User: What surface does this minibinder cover on its target, a PaaI family thioesterase from Alphaproteobacteria?

Target: MTHDPIPMIQSIIDHPEMSDGAPPFTRRMGFDKYMRFTRVAVGEFDLEWTVEQELCHVDGFVQGGITVVVADVAQSFAFWSTSTTPEAYSTTDFHTRYLRPIRAGKVVRVESRVNNRSKRTAAIESRFMDSETGKLLAIVTGGWVVVERNIG

Starting binder: ESLVSLIRRLVKVAKQPASKESDKETASLRKKIKKALLSGKAAKSDEAFAFRALRKIYKDAKKSGENKELEKHALKLLKLMQKELGFVAYDFFF

Co-folded model of the target and the binder:
Amino acid sequence: MTHDPIPMIQSIIDHPEMSDGAPPFTRRMGFDKYMRFTRVAVGEFDLEWTVEQELCHVDGFVQGGITVVVADVAQSFAFWSTSTTPEAYSTTDFHTRYLRPIRAGKVVRVESRVNNRSKRTAAIESRFMDSETGKLLAIVTGGWVVVERNIG
Amino acid sequence: ESLVSLIRRLVKVAKQPASKESDKETASLRKKIKKALLSGKAAKSDEAFAFRALRKIYKDAKKSGENKELEKHALKLLKLMQKELGFVAYDFFF
């Protein structure tokens, strides 16, 4: 039997009101209010991030680390979309290029793509774009590793 | 009645205090949900929605301890879905 995560991820997109296993961290950070998951395909995951004032410096620009947190969430779904067996996985690294400031009140389209997936590793890139102008705001690349296979 | 509609009814029952009436409705819904799942007619995304809802219902009922019938029936449906439909309980953040 082939394990296919796409229907489960699609259900999360289609029925975001049904919280079923999200960690308390996502609720504490308000991500359930400010991230709208929009699209999945094998190796692809898109979300829209509404930038809340509480995540910004006093100058109205997002704390740079928060951009990485958003990428972590998005890339975990992109990784999951490539799984052919139930597996546990973790990040090994992130690299971030901050190209333009991200301001409170903006809606940011975050598009994540798996560049390479081997049996135990993946390289994933997230592109952060202003949803109104299309300008590229940041790029986050991540390294991912399977820490345990066949956990079901 | 569609699988999604049946599941939404169970979610609504799960928000109510346990009672003889809710126990009856839970048992009735479990039978209807089982039939809908085994019919093979539901879309895979609807089955995924059902699995997510049942996991939440089960986890909440187990944590509170206040609705043993709901906990039992939700677990039975989860085990059915794992055995017959190949679902795996899995946190999406690793």
């Amino acid at each position: 039997m082939t394990h296919d995560p796409i229907p489960m991820i699609q259900s999360i997109i289609d029925h975001p009101e049904m919280s079923d296993g999200a960690p308390p961290f996502t609720r504490r950070m308000g991500f359930d209010k400010y991230m709208r998951f929009t699209r999945v395909a094998v190796g692809e995951f898109d979300l829209e991030w509404t930038v809340e004032q509480e995540l910004c410096h006093v100058d109205g620009f997002v704390q740079g680390g928060i951009t990485v947190v958003v990428a972590d969430v998005a890339q975990s779904f992109a990784f999951w979309s490539t799984s052919t067996t139930p597996e546990a996985y973790s990040t090994t690294d992130f690299h971030t290029r901050y190209l333009r400031p991200i301001r409170a009140g903006k809606v940011v389209r975050v598009e994540s793509r798996v560049n390479n997936r081997s049996k135990r590793t993946a390289a994933i890139e997230s592109r952060f774009m202003d949803s109104e102008t299309g300008k590229l705001l940041a790029i986050v690349t991540g390294g991912w590793v399977v820490v345990e296979r066949n956990i079901g | 009645e569609s699988l999604v509609s049946l599941i939404r009814r169970l979610v609504k029952v799960a928000k109510q205090p346990a009672s003889k009436e809710s126990d009856k409705e839970t048992a009735s819904l479990r039978k209807k949900i089982k039939k809908a799942l085994l019919s093979g007619k539901a879309a895979k995304s609807d089955e995924a929605f059902a699995f997510r809802a049942l996991r939440k219902i089960y986890k909440d009922a187990k944590k509170s301890g206040e609705n043993k019938e709901l906990e039992k029936h939700a677990l039975k449906l989860l085990k059915l879905m794992q055995k017959e439909l190949g679902f795996v309980a899995y946190d999406f953040f690793f």

Reply: It covers a helix and loop near the target's N-terminus, from P7 to D20, and a patch around F77, W80 and P86. The 94-residue binder lays its third helix on the first region and its C-terminal tail on the second. The structures and all effects on binding come from a prediction model's assessment of the interface, not from measurement.

User: Call the best design so far the parent sequence. What does the binder variant A48->M/F92->I do?

Reply: A48 in the third helix sits against target P7 and M8, and F92 in the tail against target F77 and W80. The variant ranks lower than the parent sequence, and its placement is uncertain. Methionine may crowd the target helix, but the two mutations cannot be separated here.

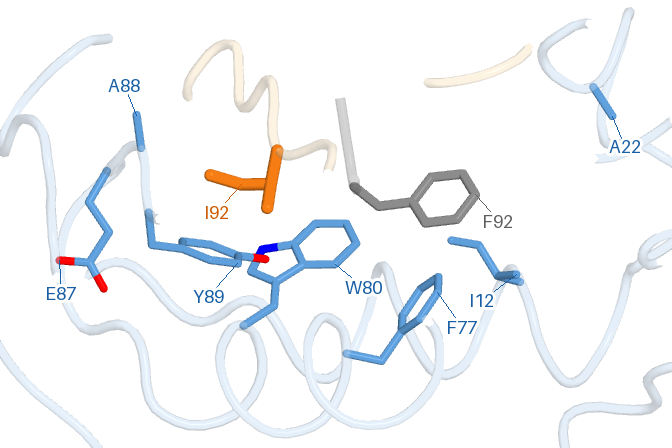
F92->I near target F77 and W80, with the old side chain gray, the new one orange and target residues blue. Throughout, dashed lines are the polar contacts of just the one model drawn; the text follows the consensus of the predictions, so the two can differ.

User: What about A48->E alone?

Reply: This replaces the same methyl group facing target P7 and M8. Predicted binding is weaker, with no reliable pose. A larger, charged side chain probably suits these nonpolar neighbours poorly.

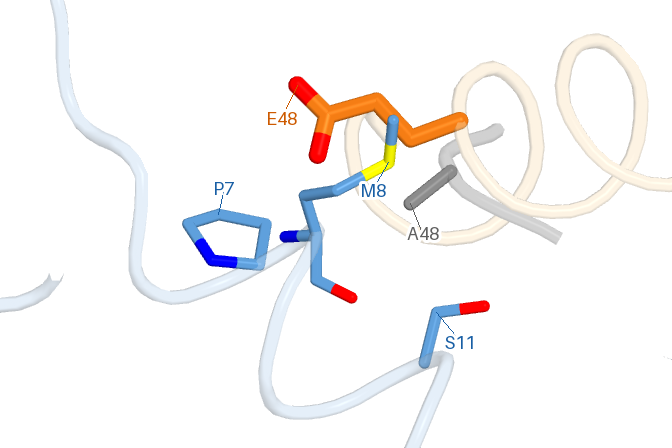
A48->E beside target P7, M8 and S11.

User: And F92->L/F93->Y?

Reply: F92 rests on target F77 and W80, while F93 only grazes target V73 and S76. The ranking is about the same, so the parent sequence stays. Leucine just brushes target Y89, and tyrosine finds no lasting partner. The ring at 92 seems dispensable.

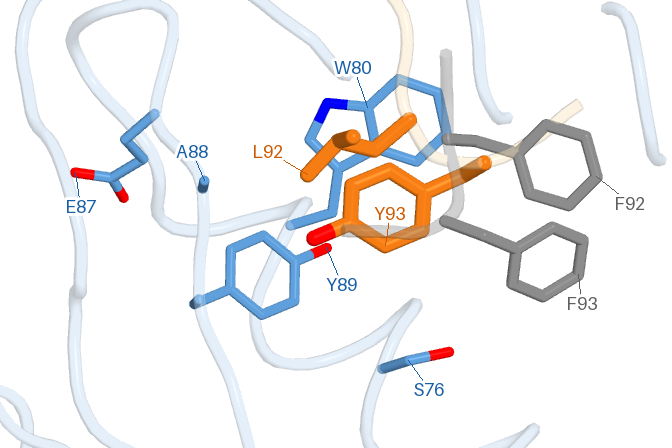
F92->L/F93->Y near target S76, W80 and Y89, with the old binder superimposed on the new pose.

User: How does F92->M compare?

Reply: It also removes the ring lying on target F77 and W80. Predicted binding is essentially unchanged, and the mutation is not kept. Methionine contacts target I12 and W80, and binder Y90 picks up target H3. One set of nonpolar contacts apparently substitutes for another.

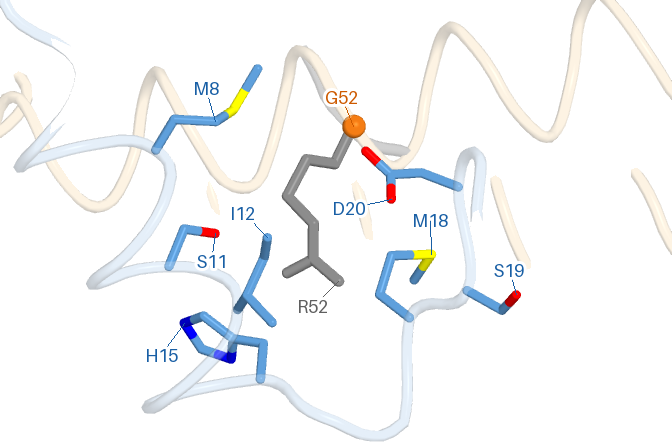
R52->G near target M8, S11, I12 and M18, with the variant superimposed on the parent's pose.

User: That skips the variant tried just before F92->M. What does R52->G/K59->E/G86->R do?

Reply: R52 lies across target M8, S11, I12 and M18, hydrogen bonding to S11 and the backbone of S11, H15 and M18. K59 skims target D20 and G21, and G86 has no regular partner. This variant is inferior by the score and cannot be placed reliably. Glycine removes the arginine's contacts and may loosen the helix, while E59 could repel target D20, though neither effect is isolated.

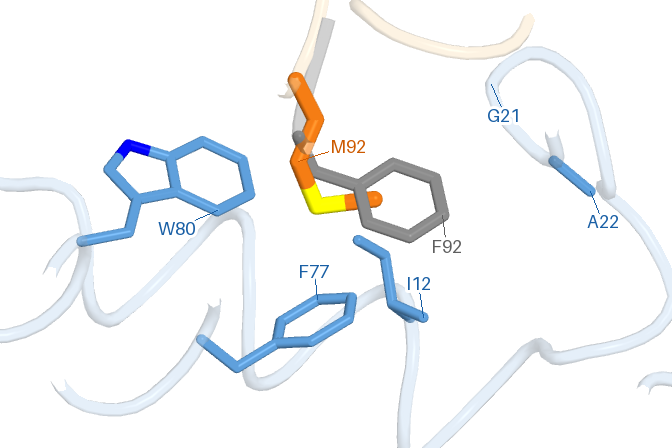
F92->M among target I12, F77 and W80.

User: What happens with K44->F/A48->I/R55->V?

Reply: K44 touches target P7, A48 touches target P7 and M8, and R55 forms a salt bridge with target D20. The combination is expected to reduce affinity, and no dependable pose emerges. Added bulk against the target helix or the missing charge pair could be responsible.

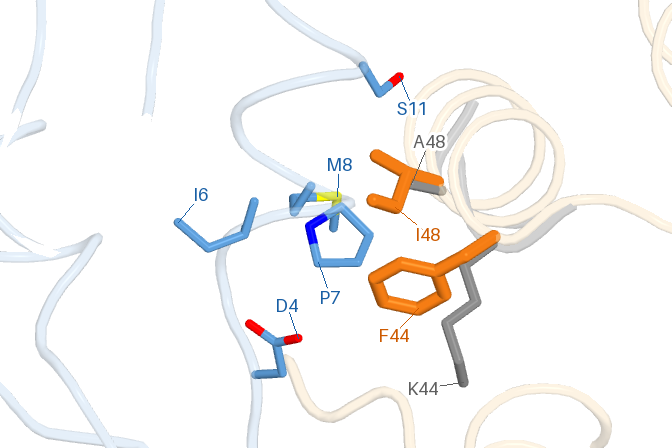
A48->I and K44->F near target P7 and M8, overlaid on the parent's pose.

User: And Y90->W/F92->P?

Reply: Y90 leans on target W80 and P86, and F92 on target F77 and W80. The variant ranks far higher and becomes the parent sequence. W90 spreads over target P86, E87, A88 and I151 and hydrogen bonds to the E87 backbone, while P92 meets target W80 and Y89. Binder S45, D91 and F93 gain contacts with target Q10, W80 and S76, respectively, although R52 loses its bond to the target H15 backbone. The larger ring plausibly covers the loop better while proline stiffens the tail, but the credit belongs to the pair.

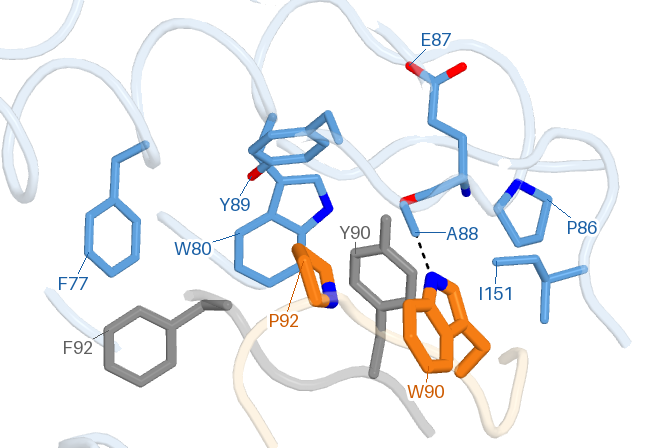
Y90->W/F92->P with target W80, P86, E87, Y89 and I151.

User: On that background, what does A48->Q/F93->T do?

Reply: A48 still faces target P7 and M8, and F93 now lies against target S76, F77 and W80. Predicted binding is much weaker, without a trustworthy pose. Glutamine may be too large and polar for its site, and threonine too small to replace the ring.

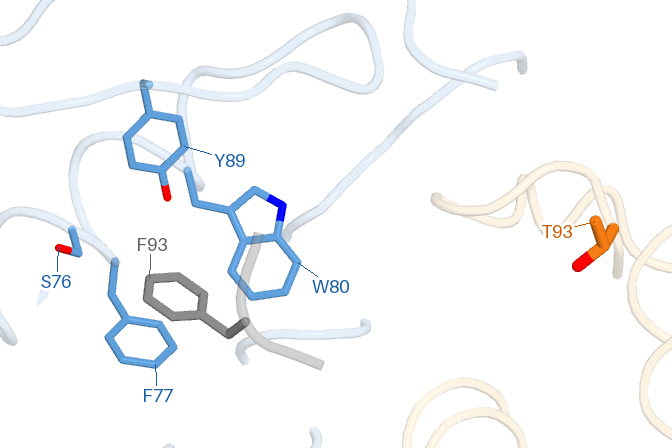
F93->T near target S76, F77 and W80, overlaid on the parent's pose.

User: How about F49->Q/R52->V/W90->K?

Reply: F49 covers target H15 and M18. R52 grips the target helix around S11 and pairs with target D20, and W90 covers target P86 through A88 and I151. This ranks far lower, and the binding geometry is unresolved. Two aromatic surfaces and the arginine's polar bonds disappear together, so any of them could matter.

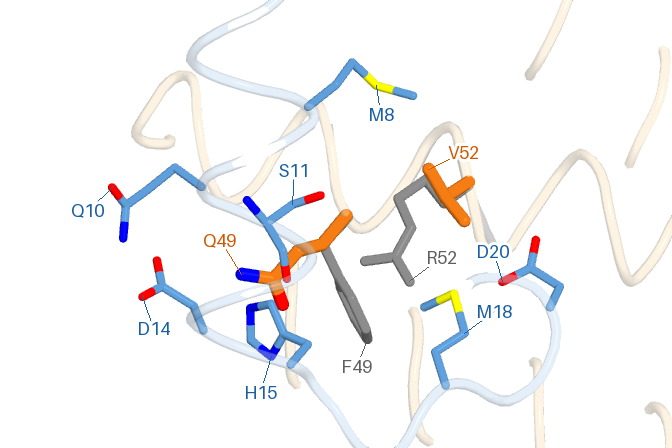
R52->V and F49->Q near target S11, H15, M18 and D20, overlaid on the parent's pose.

User: What comes of S45->T/F49->M/F94->M?

Reply: S45 touches target Q10, F49 target H15 and M18, and F94 target I12 and G21. These mutations are expected to enhance affinity, and all are carried forward. T45 reaches target P7 as well as Q10, M49 keeps the old partners, and M94 makes no persistent contact. Binder F93 gains target P23, K56 shifts from target D20 to S19, and W90 loses its hydrogen bond to target E87. Threonine's extra methyl may help, though this variant alone cannot show that.

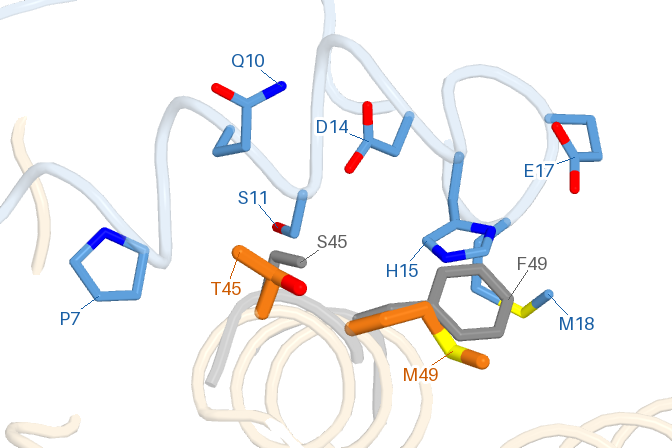
S45->T and F49->M with target P7, Q10, H15 and M18.

User: And S28->K/A48->G/V88->H?

Reply: S28, in the second helix, has no stable contact with the target. A48 sits on target P7 and M8, and V88 on target P86. The result is inferior by the score. K28 still has no partner, G48 hardly reaches the target helix, and T45 loses target P7. H88 keeps target P86 and bonds to the I151 backbone, while binder T45 and D46 bond to target D14 and H15. Glycine's poorer packing and greater flexibility may outweigh those new hydrogen bonds.

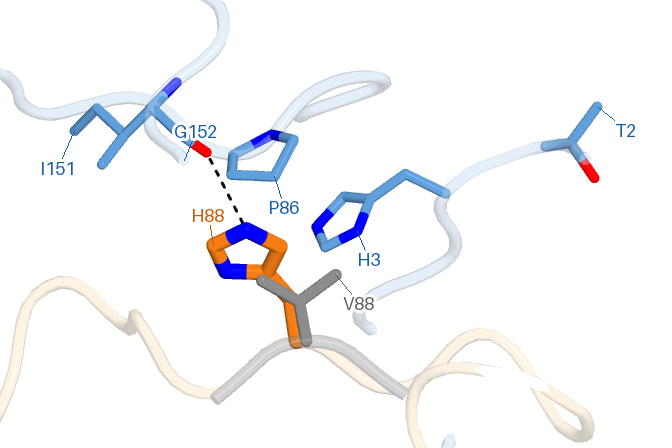
V88->H beside target P86 and I151.

User: What does F93->W do?

Reply: F93 contacts target P23, S76, F77 and W80. Predicted binding is stronger with tryptophan, making this the new parent sequence. W93 nestles among target I12, A22, P23, F37, V73, F77 and W80, suggesting that the larger ring fills this hydrophobic pocket more completely. Binder K56 also regains target D20, although binder D60 comes close to that like charge.

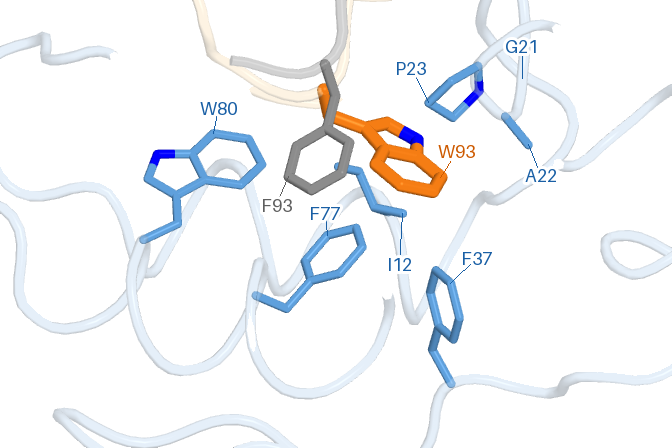
F93->W among target I12, P23, F37, F77 and W80.

User: How does A48->E/R52->D/V88->M fare?

Reply: A48 meets target P7 and M8, and V88 target P86. R52 lies on target M8, S11 and I12, with hydrogen bonds to S11, H15 and S19. The variant ranks much lower and has no well-defined pose. Glutamate at 48 is already unfavourable alone, and aspartate probably adds to the cost because it lacks arginine's reach and hydrogen bond donors.

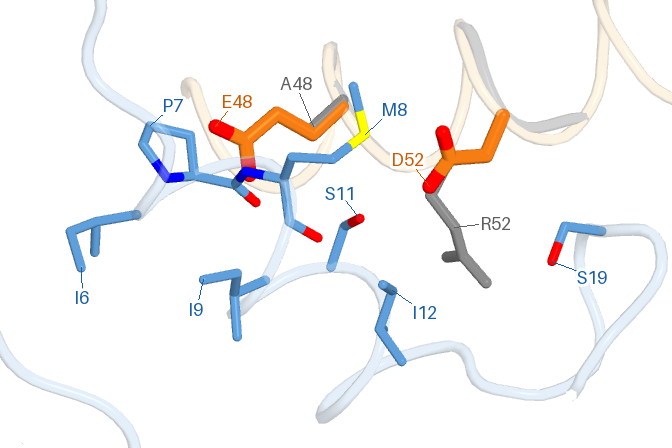
R52->D and A48->E near target P7, M8, S11 and I12, overlaid on the parent's pose.

User: What about the reversion T45->S?

Reply: T45 touches target P7 and Q10. Removing its methyl group is expected to reduce affinity. Serine retains only Q10, and R52 no longer packs against target S11, although W93 gains target T26. This single mutation supports the idea that threonine's contact with P7 is useful.

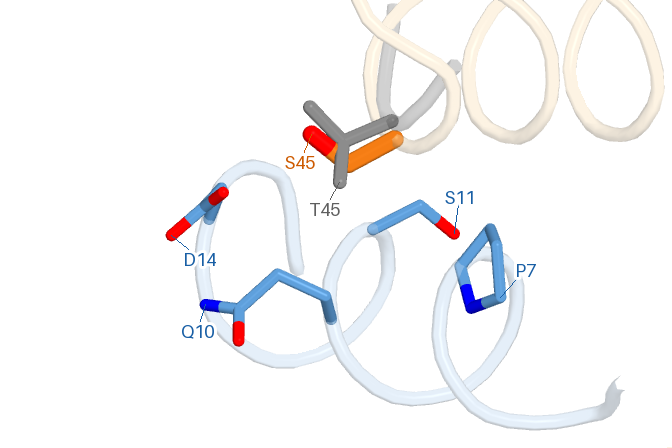
T45->S beside target P7 and Q10.

User: And M49->T?

Reply: M49 lies over target H15 and M18. With threonine, predicted binding is far weaker, and the binder's position is uncertain. A short, branched side chain probably cannot span the surface that methionine and phenylalanine both reach, and it is less suited to a helix.

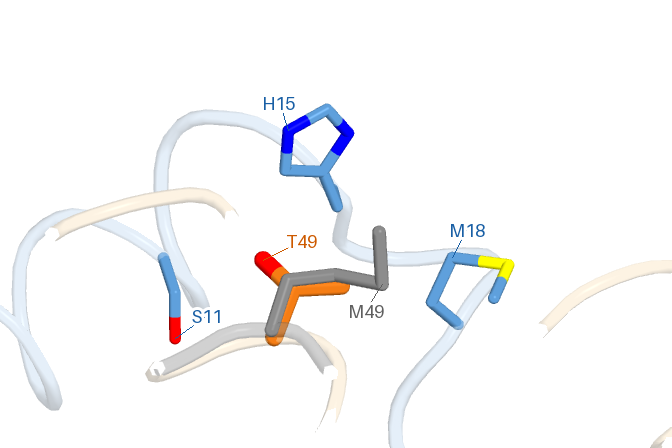
M49->T near target H15 and M18, overlaid on the parent's pose.

User: Which design is best overall?

Reply: The one carrying S45->T/F49->M/Y90->W/F92->P/F93->W/F94->M. It ranks far higher than the start, and its interface is predicted with confidence.

Final binder: ESLVSLIRRLVKVAKQPASKESDKETASLRKKIKKALLSGKAAKTDEAMAFRALRKIYKDAKKSGENKELEKHALKLLKLMQKELGFVAWDPWM

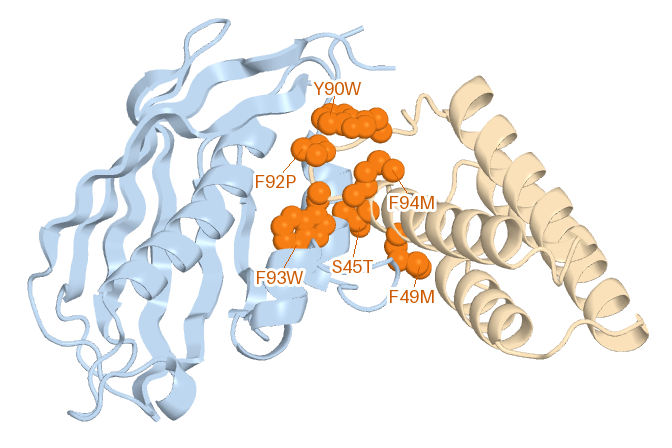
The final complex, with the target pale blue, the binder pale orange and side chains that differ from the start as orange spheres.

User: What does this target want from a binder?

Reply: Along the binder's third helix, the predictions favor threonine at 45 against target P7 and Q10, alanine at 48 against target P7 and M8, and a long hydrophobic side chain at 49 over target H15 and M18. They also favor keeping R52 for its packing and hydrogen bonds around target S11, although it is only ever replaced alongside other mutations.

In the tail, they favor tryptophan at 90 on the target's P86 loop together with proline at 92 against target W80 and Y89, plus tryptophan at 93 in the pocket lined by target F37, V73, F77 and W80.

They argue against shortening the side chains at 45, 49 and 52, or putting polar residues such as lysine at 90 and threonine at 93. Replacing A48 also looks best avoided, since every variant that does so ranks lower, whether the new residue is larger, charged or smaller.